# Reading a nanobody interface through its mutations

The starting design is a 125-residue nanobody that sits across the helices and a neighbouring loop of its target, a DUF910 family protein from Lactobacillales.

Target sequence: METLYDVQQLFKQFGMYIYVGARIYDIELMMIELKKLYEGQLVDRDTYLQARHILQREHRIEESRGKQKGID

Starting nanobody: QVQLQESGGGLVQAGGSLRLSCAASGRNFTIPRAGWYRQAPGKEREFVATIRLLGTTNYADSVKGRFTISRDNAKNTVYLQMNSLKPEDTAVYYCAALVVYVIGGSYVGKGSEYWGQGTQVTVSS

In silico complex, binder last:
């Protein structure tokens, strides 16, 4: 698991489609839903940690872009 | 569907404090981003503060250090703590939220912007 697309495919296995019109919002929702899957024991620790790392990386990238473009 | 209701406005003396609340009511939704905006008579509506789902905030320069936005996701409520109020803070304060609906266990469609009816804040000398 290496990309945001791979994390999206993980959510698809649970019937979850997270696409709300802006990448920063999609990533933040995915972070919340990933934690719920882990706390509900639906994903193992290794899968959770890999997906969380990817989401944190992508979140940092999107936050930098948002600061350059200002407030939504 | 989703409705936003502001509360907590009123008349306060300069130097005082108020706390505004914005409660979102409805079913099967989440709020990726919410904020406060204000409009004084004869002026255009201006940005005050925003907060995203994970807690990231932004403030207008005119309120930094005096106002604090926060949210309680369990209650679908957004707050604006306003300290050290000045007469220039007198305005109608509006809550705005980007609302996303959950359908069939998924977040579907682009979010839509919703606005409250506003609450008056009046700061006297």
């Amino acid at each position: 698991m290496e990309t945001l697309y791979d994390v999206q495919q993980l959510f698809k296995q649970f019937g979850m489609y997270i696409y709300v019109g802006a990448r920063i919002y999609d990533i933040e929702l995915m972070m919340i839903e990933l934690k719920k899957l882990y706390e509900g024991q639906l994903v193992d620790r290794d899968t959770y940690l890999q997906a969380r790392h990817i989401l944190q990386r992508e979140h940092r990238i999107e936050e930098s872009r948002g600061k350059q473009k200002g407030i939504d | 569907q989703v409705q936003l209701q502001e509360s907590g406005g009123g008349l306060v003396q300069a130097g005082g404090s108020l706390r505004l609340s914005c409660a979102a009511s409805g079913r099967n939704f989440t709020i990726p981003r919410a904020g406060w905006y204000r409009q004084a008579p004869g002026k255009e509506r201006e940005f005050v503060a925003t907060i995203r789902l994970l807690g990231t905030t932004n403030y207008a320069d005119s309120v930094k250090g005096r106002f604090t936005i926060s949210r309680d996701n369990a209650k679908n409520t957004v707050y604006l703590q306003m300290n050290s109020l000045k007469p220039e803070d007198t305005a109608v304060y509006y809550c705005a939220a980007l609302v996303v609906y959950v359908i069939g266990g998924s977040y579907v469609g682009k979010g839509s912007e919703y606005w409250g009816q506003g609450t008056q804040v009046t700061v006297s000398s």

All three binding loops take part. CDR1 rests on target Tyr25, CDR2 meets a helical surface that includes target Glu28, Ile32 and Glu63, and CDR3 follows the target loop from Gly15 to Val20. Residues are numbered sequentially along each chain, without an antibody numbering scheme.

Every structure and outcome here is computed, with nothing measured in a lab. Each round mutates the binder and compares it with the parent, the best design so far.

## CDR2 and the helical face

Round 1 pairs p.Leu53Val with p.Thr56Ser. Leu53 lies against target Leu29 and Ile32, while Thr56 hydrogen-bonds to target Glu63. Might this variant be expected to bind more poorly?

Result: No, it is predicted to bind better, and it becomes the parent. Val53 touches only target Ile32, and Ser56 keeps the hydrogen bond. Smaller side chains may fit more comfortably, though this round cannot separate their effects.

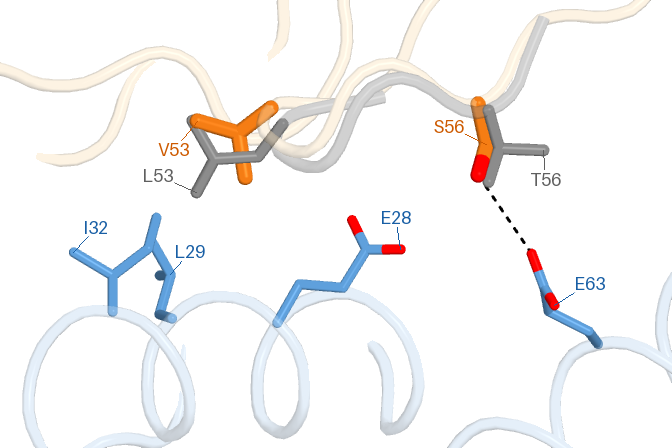
The p.Leu53Val and p.Thr56Ser sites, with old side chains gray, new ones orange, and target Glu28, Leu29, Ile32 and Glu63 blue. Throughout, dashed lines are the polar contacts of just the one model drawn; some don't hold up in repeat predictions, and the text doesn't count them.

Round 2 replaces the same partners of target Ile32 and Glu63. If the binder carried p.Val53Lys and p.Ser56Arg, would its predicted binding get stronger?

Result: No, it is expected to weaken sharply. No reliable bound arrangement emerges, so the contacts are unknown. A charged lysine plausibly suits the greasy target Ile32 poorly, but the arginine could also be responsible.

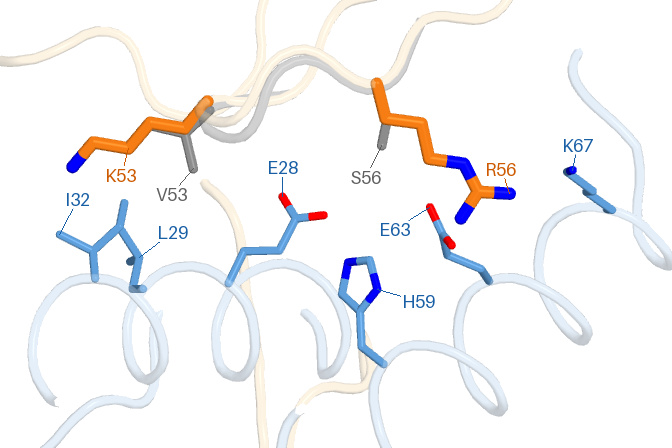
The p.Val53Lys and p.Ser56Arg variant overlaid on the parent's pose, near target Glu28, Ile32 and Glu63.

## Around target Leu29 and Glu33

Round 3 combines p.Thr30Leu and p.Tyr107His. Thr30 grazes target Leu29, while Tyr107 nestles against target Ile18, Leu29 and Glu33, hydrogen-bonding to the last. Does the pair strengthen the modelled hold?

Result: No, predicted binding gets weaker. Leu30 settles onto target Leu29, but His107 only brushes target Tyr17. Losing the tyrosine's contacts probably outweighs the new packing.

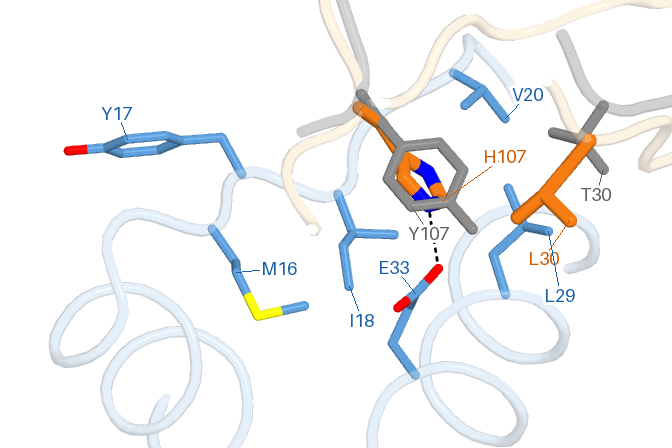
The p.Thr30Leu and p.Tyr107His sites beside target Tyr17, Ile18, Leu29 and Glu33.

Round 4 changes the same two residues facing target Leu29, using p.Thr30Ile and p.Tyr107Arg. Does this strengthen or weaken the modelled complex?

Result: It weakens it greatly in the prediction. Ile30 meets target Leu29, and Arg107 touches target Ile18 and forms a salt bridge with Glu33. As in round 3, binder Lys110 loses target Tyr19 and Val20. Placing a charge among hydrophobic residues may cost more than the bridge repays.

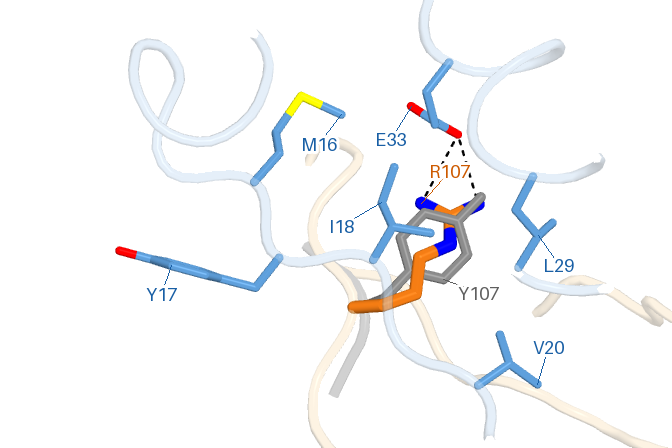
The p.Tyr107Arg site among target Ile18, Val20, Leu29 and Glu33.

## Around target Tyr25

Round 5 makes p.Pro32His, replacing a proline that leans on target Tyr25. Is its computed effect affinity-enhancing, affinity-reducing or affinity-neutral?

Result: Affinity-reducing, by prediction. His32 keeps that contact, reaches target Leu29 and hydrogen-bonds to target Glu28. However, binder Arg52 loses target Ile24, and binder Ser56 loses its bond to target Glu63. The larger ring may disturb CDR2's seating.

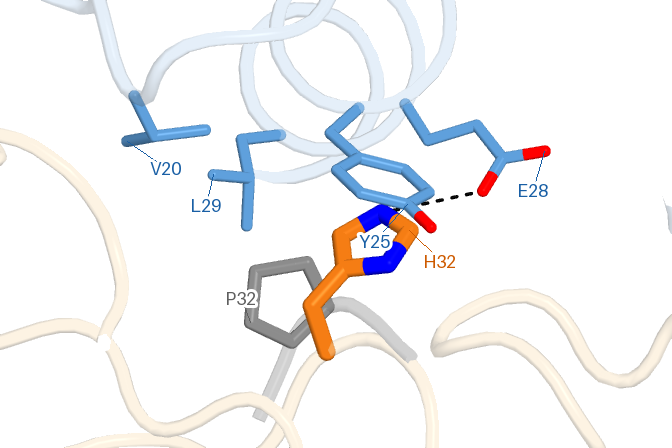
The p.Pro32His site with target Val20, Tyr25, Glu28 and Leu29.

Round 6 brings p.Leu98Asn and p.Gly105Ala. Leu98 presses on target Tyr25, and Gly105 skims target Met16. Would these mutations hurt how the binder is predicted to stick?

Result: No, little effect is expected, and the parent stays. Asn98 still touches target Tyr25 and hydrogen-bonds to it, while binder Arg33 loses its own bond there, perhaps an even trade. Ala105 remains peripheral.

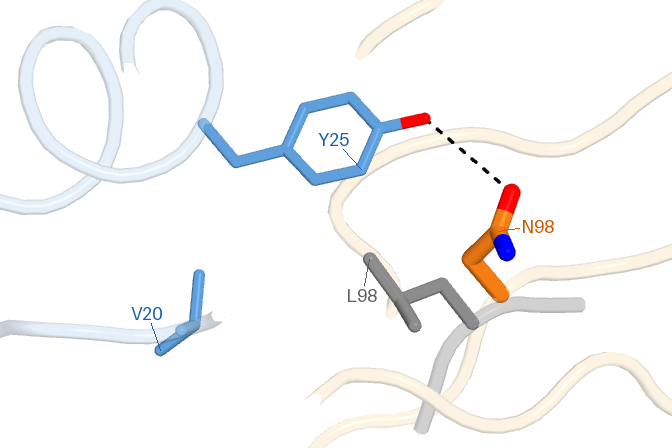
The p.Leu98Asn site next to target Val20 and Tyr25.

Round 7 tests p.Arg33Leu. Arg33 both rests on and hydrogen-bonds to target Tyr25. Might this variant be expected to bind more poorly?

Result: No, better binding is predicted, making this the new parent. Leu33 touches target Tyr25 and Ile71, and the pose shifts. Binder Tyr37 and Ala96 also reach target Ile71, while some CDR3 contacts with target Tyr19 and Val20 disappear. A compact hydrophobic side chain seems to give the target's tail somewhere to settle.

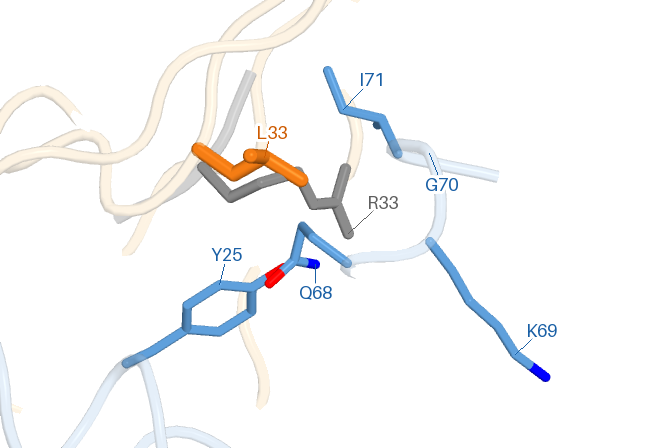
The p.Arg33Leu site with target Tyr25 and tail residues Gln68 to Ile71.

## The glutamates on the helices

Round 8 joins p.Arg52His and p.Ser56Gly. Arg52 lies along target Ile24, Tyr25 and Glu28 and forms salt bridges with Glu28 and Glu63. Binder Ser56 also bonds to that Glu63. With both mutations, would predicted binding get stronger?

Result: No, it is computed to be far weaker. His52 retains the packing and hydrogen-bonds to target Glu28, but both salt bridges vanish and Gly56 makes no lasting contact. Leaving target Glu63 without either partner is a likely cause.

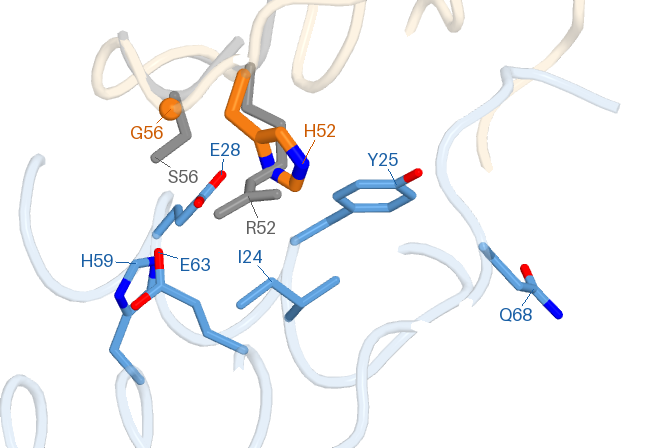
The p.Arg52His and p.Ser56Gly sites facing target Ile24, Tyr25, Glu28 and Glu63.

Round 9 applies p.Ser56Thr to the serine bonded to target Glu63. Does it strengthen the modelled hold?

Result: No, predicted binding stays roughly where it was, and serine is kept. Thr56 makes the same bond, so either hydroxyl appears adequate. This hints that Val53 drove round 1, although the parent has since changed.

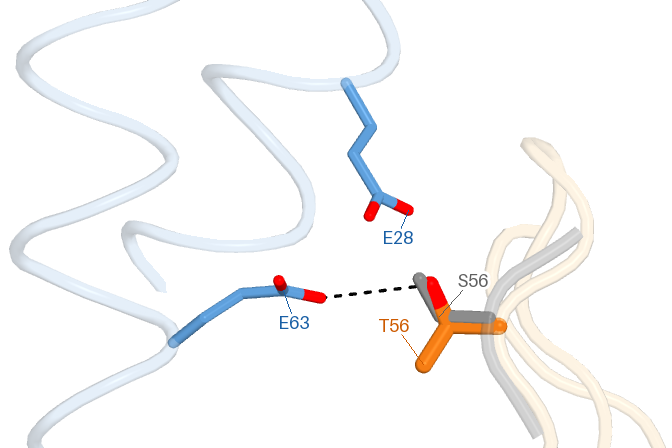
The p.Ser56Thr site near target Glu28 and Glu63.

Round 10 introduces p.Tyr107Leu. Tyr107 contacts target Ile18, Leu29 and Glu33, and its backbone now pairs with target Tyr17 and Tyr19. Does the mutation strengthen or weaken the modelled complex?

Result: It is predicted to weaken it. Leu107 preserves the backbone pairing and some packing but loses target Ile18 and the hydrogen bond to Glu33. A short, branched side chain may fill this surface less well.

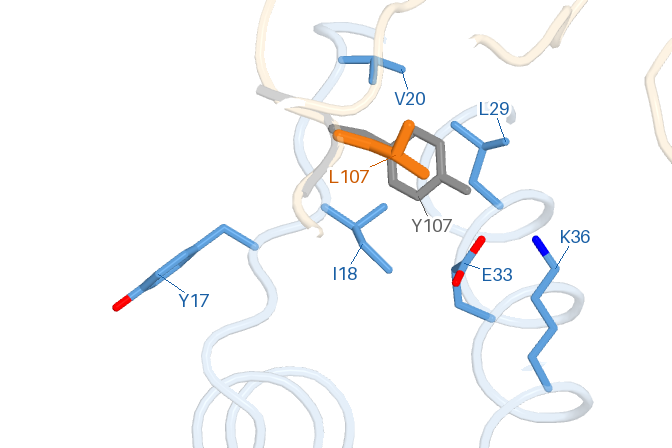
The p.Tyr107Leu site among target Tyr17, Ile18, Leu29 and Glu33.

Round 11 couples p.Arg52Leu with p.Gly111Pro. Arg52 bridges target Glu28 and Glu63, whereas Gly111 hardly reaches target Val20. Is the computed effect affinity-enhancing, affinity-reducing or affinity-neutral?

Result: Affinity-neutral in the prediction, so the parent stands. Leu52 touches target Tyr25 and Glu28 without salt bridges. Pro111 meets target Val20 and Tyr25, and binder Arg45 gains a salt bridge to target Asp72. These additions may offset the loss.

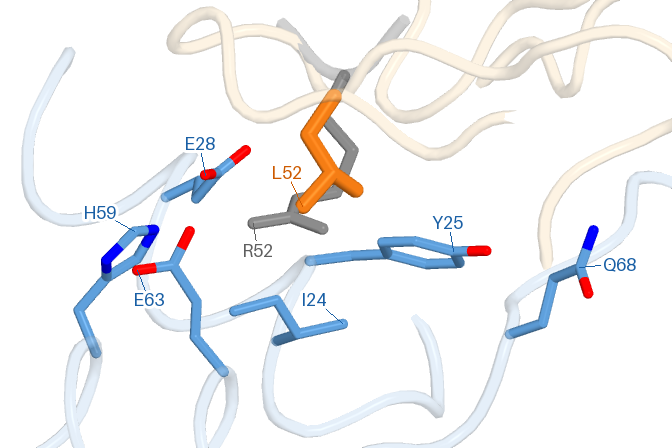
The p.Arg52Leu site with target Ile24, Tyr25, Glu28 and Glu63.

Round 12 replaces the bridging arginine again, pairing p.Arg52Leu with p.Thr50His. Thr50 lightly touches target Gly70. Would this hurt predicted binding?

Result: Yes, it is predicted to hurt. Leu52 contacts target Ile24 and Glu28, His50 only skirts the tail, and binder Glu113 loses target Asp72. This time, the lost salt bridges seem to go uncompensated.

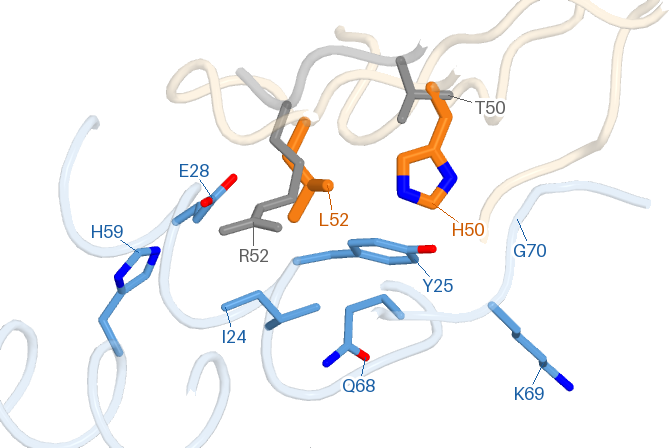
The p.Arg52Leu and p.Thr50His sites near target Ile24, Glu28 and Gln68 to Gly70.

## CDR3 and its neighbours

Round 13 makes p.Val102Leu at a position with no stable target contact. Might this variant be expected to bind more poorly?

Result: No, similar binding is predicted, and the parent is unchanged. Leu102 also stays clear of the target, which probably explains the tolerance despite some contact changes elsewhere.

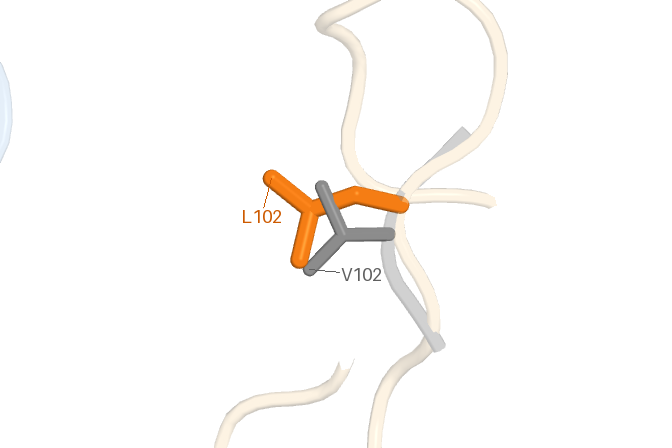
The p.Val102Leu site, with no target residue close enough to draw.

Round 14 combines p.Val100Ile and p.Gly109Ala. Val100 sits on target Val20, and Gly109 shares a backbone hydrogen bond with target Tyr19. If the binder carried both, would predicted binding get stronger?

Result: No, a large weakening is expected. Ile100 keeps its contact, but Ala109 loses the backbone bond. Glycine may allow a close approach that a methyl group obstructs, though the bulkier isoleucine could contribute.

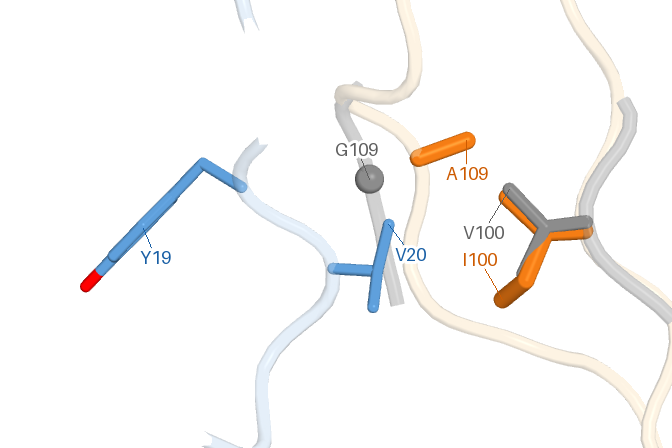
The p.Val100Ile and p.Gly109Ala sites beside target Tyr19 and Val20.

Round 15 pairs p.Tyr107Met with p.Gly111Pro. Tyr107 lies against target Ile18, Leu29 and Glu33, and Gly111 grazes target Val20. Does the pair strengthen the modelled hold?

Result: Yes, predicted binding strengthens, and both mutations enter the parent. Met107 keeps the backbone pairing and touches target Leu29 and Glu33, while Pro111 only brushes target Val20. Binder Thr30, Val53 and Leu98 gain packing. Leucine made the same contacts at 107 and fared worse, so contacts alone do not explain this. Methionine's flexibility or proline's stiffening of the loop might.

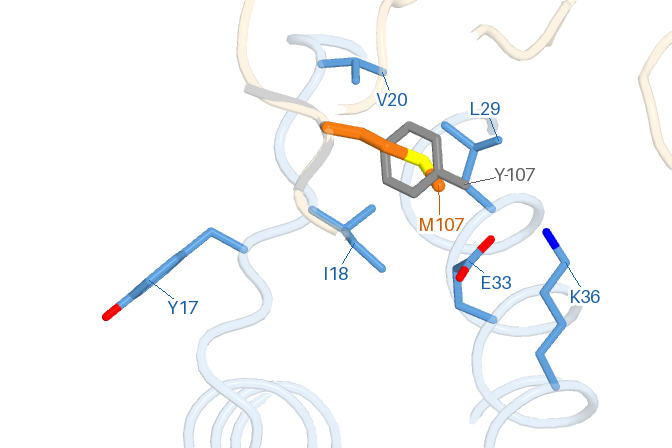
The p.Tyr107Met site among target Tyr17, Ile18, Leu29 and Glu33.

Round 16 tests p.Pro32Val and p.Leu98Phe. Both original residues touch target Tyr25, and Leu98 also reaches target Ile71. Does the pair strengthen or weaken the modelled complex?

Result: It is predicted to weaken it severely. Val32 contacts target Tyr25 and Leu29, but Phe98 finds no steady partner, and binder Leu33 and Tyr37 lose target Ile71. The aromatic ring may be too bulky for the tail's resting place, though neither mutation is tested alone.

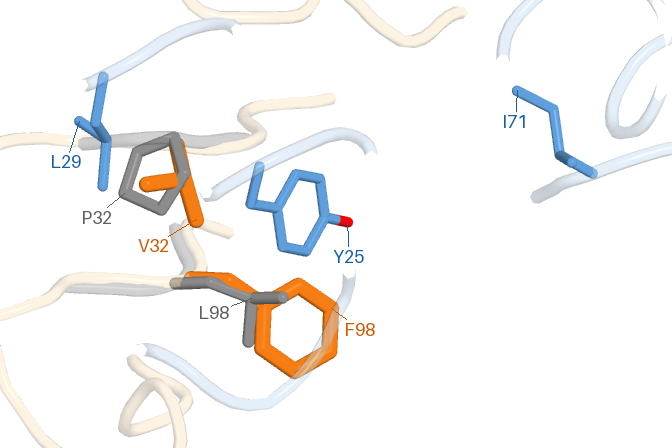
The p.Pro32Val and p.Leu98Phe sites with target Tyr25, Leu29 and Ile71.

## The whole interface

The best design is the round 15 variant, with far better predicted binding than the start. It carries p.Arg33Leu, p.Leu53Val, p.Thr56Ser, p.Tyr107Met and p.Gly111Pro.

Final sequence: QVQLQESGGGLVQAGGSLRLSCAASGRNFTIPLAGWYRQAPGKEREFVATIRVLGSTNYADSVKGRFTISRDNAKNTVYLQMNSLKPEDTAVYYCAALVVYVIGGSMVGKPSEYWGQGTQVTVSS

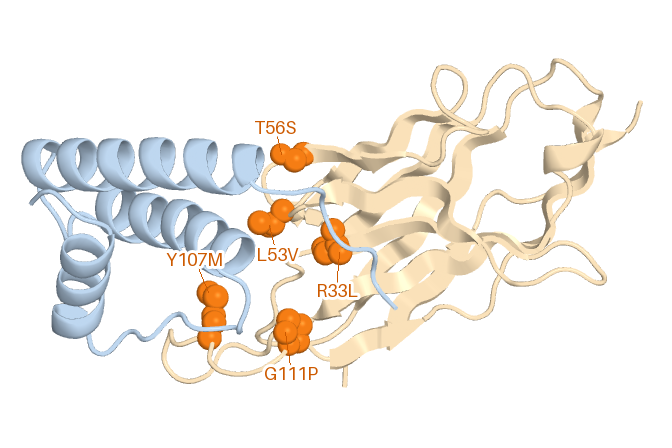
The final complex, with the target pale blue, the binder pale orange and side chains that differ from the start as orange spheres.

The predictions favor a compact, largely hydrophobic surface against target Tyr25 and Ile71, built from binder Pro32, Leu33, Ala96 and Leu98, with framework Tyr37 hydrogen-bonding to the tail. In CDR2, they favor Val53 and Leu54 against target Ile32, Arg52 bridging target Glu28 and Glu63, and a small hydroxyl side chain at binder position 56.

Along target Tyr17 and Tyr19, they favor backbone pairing through binder position 107 and Gly109. Position 107 suits a sizeable uncharged side chain, either tyrosine or, together with Pro111, methionine.

The binder changes to avoid are histidine at 32 and leucine at 107. Paired mutations also warn against long cationic side chains at 53 and 56, histidine or arginine at 107, added bulk at 98, 100 or 109, and removing both partners of target Glu63. In these models, a new contact is often worth less than the existing ones it disturbs.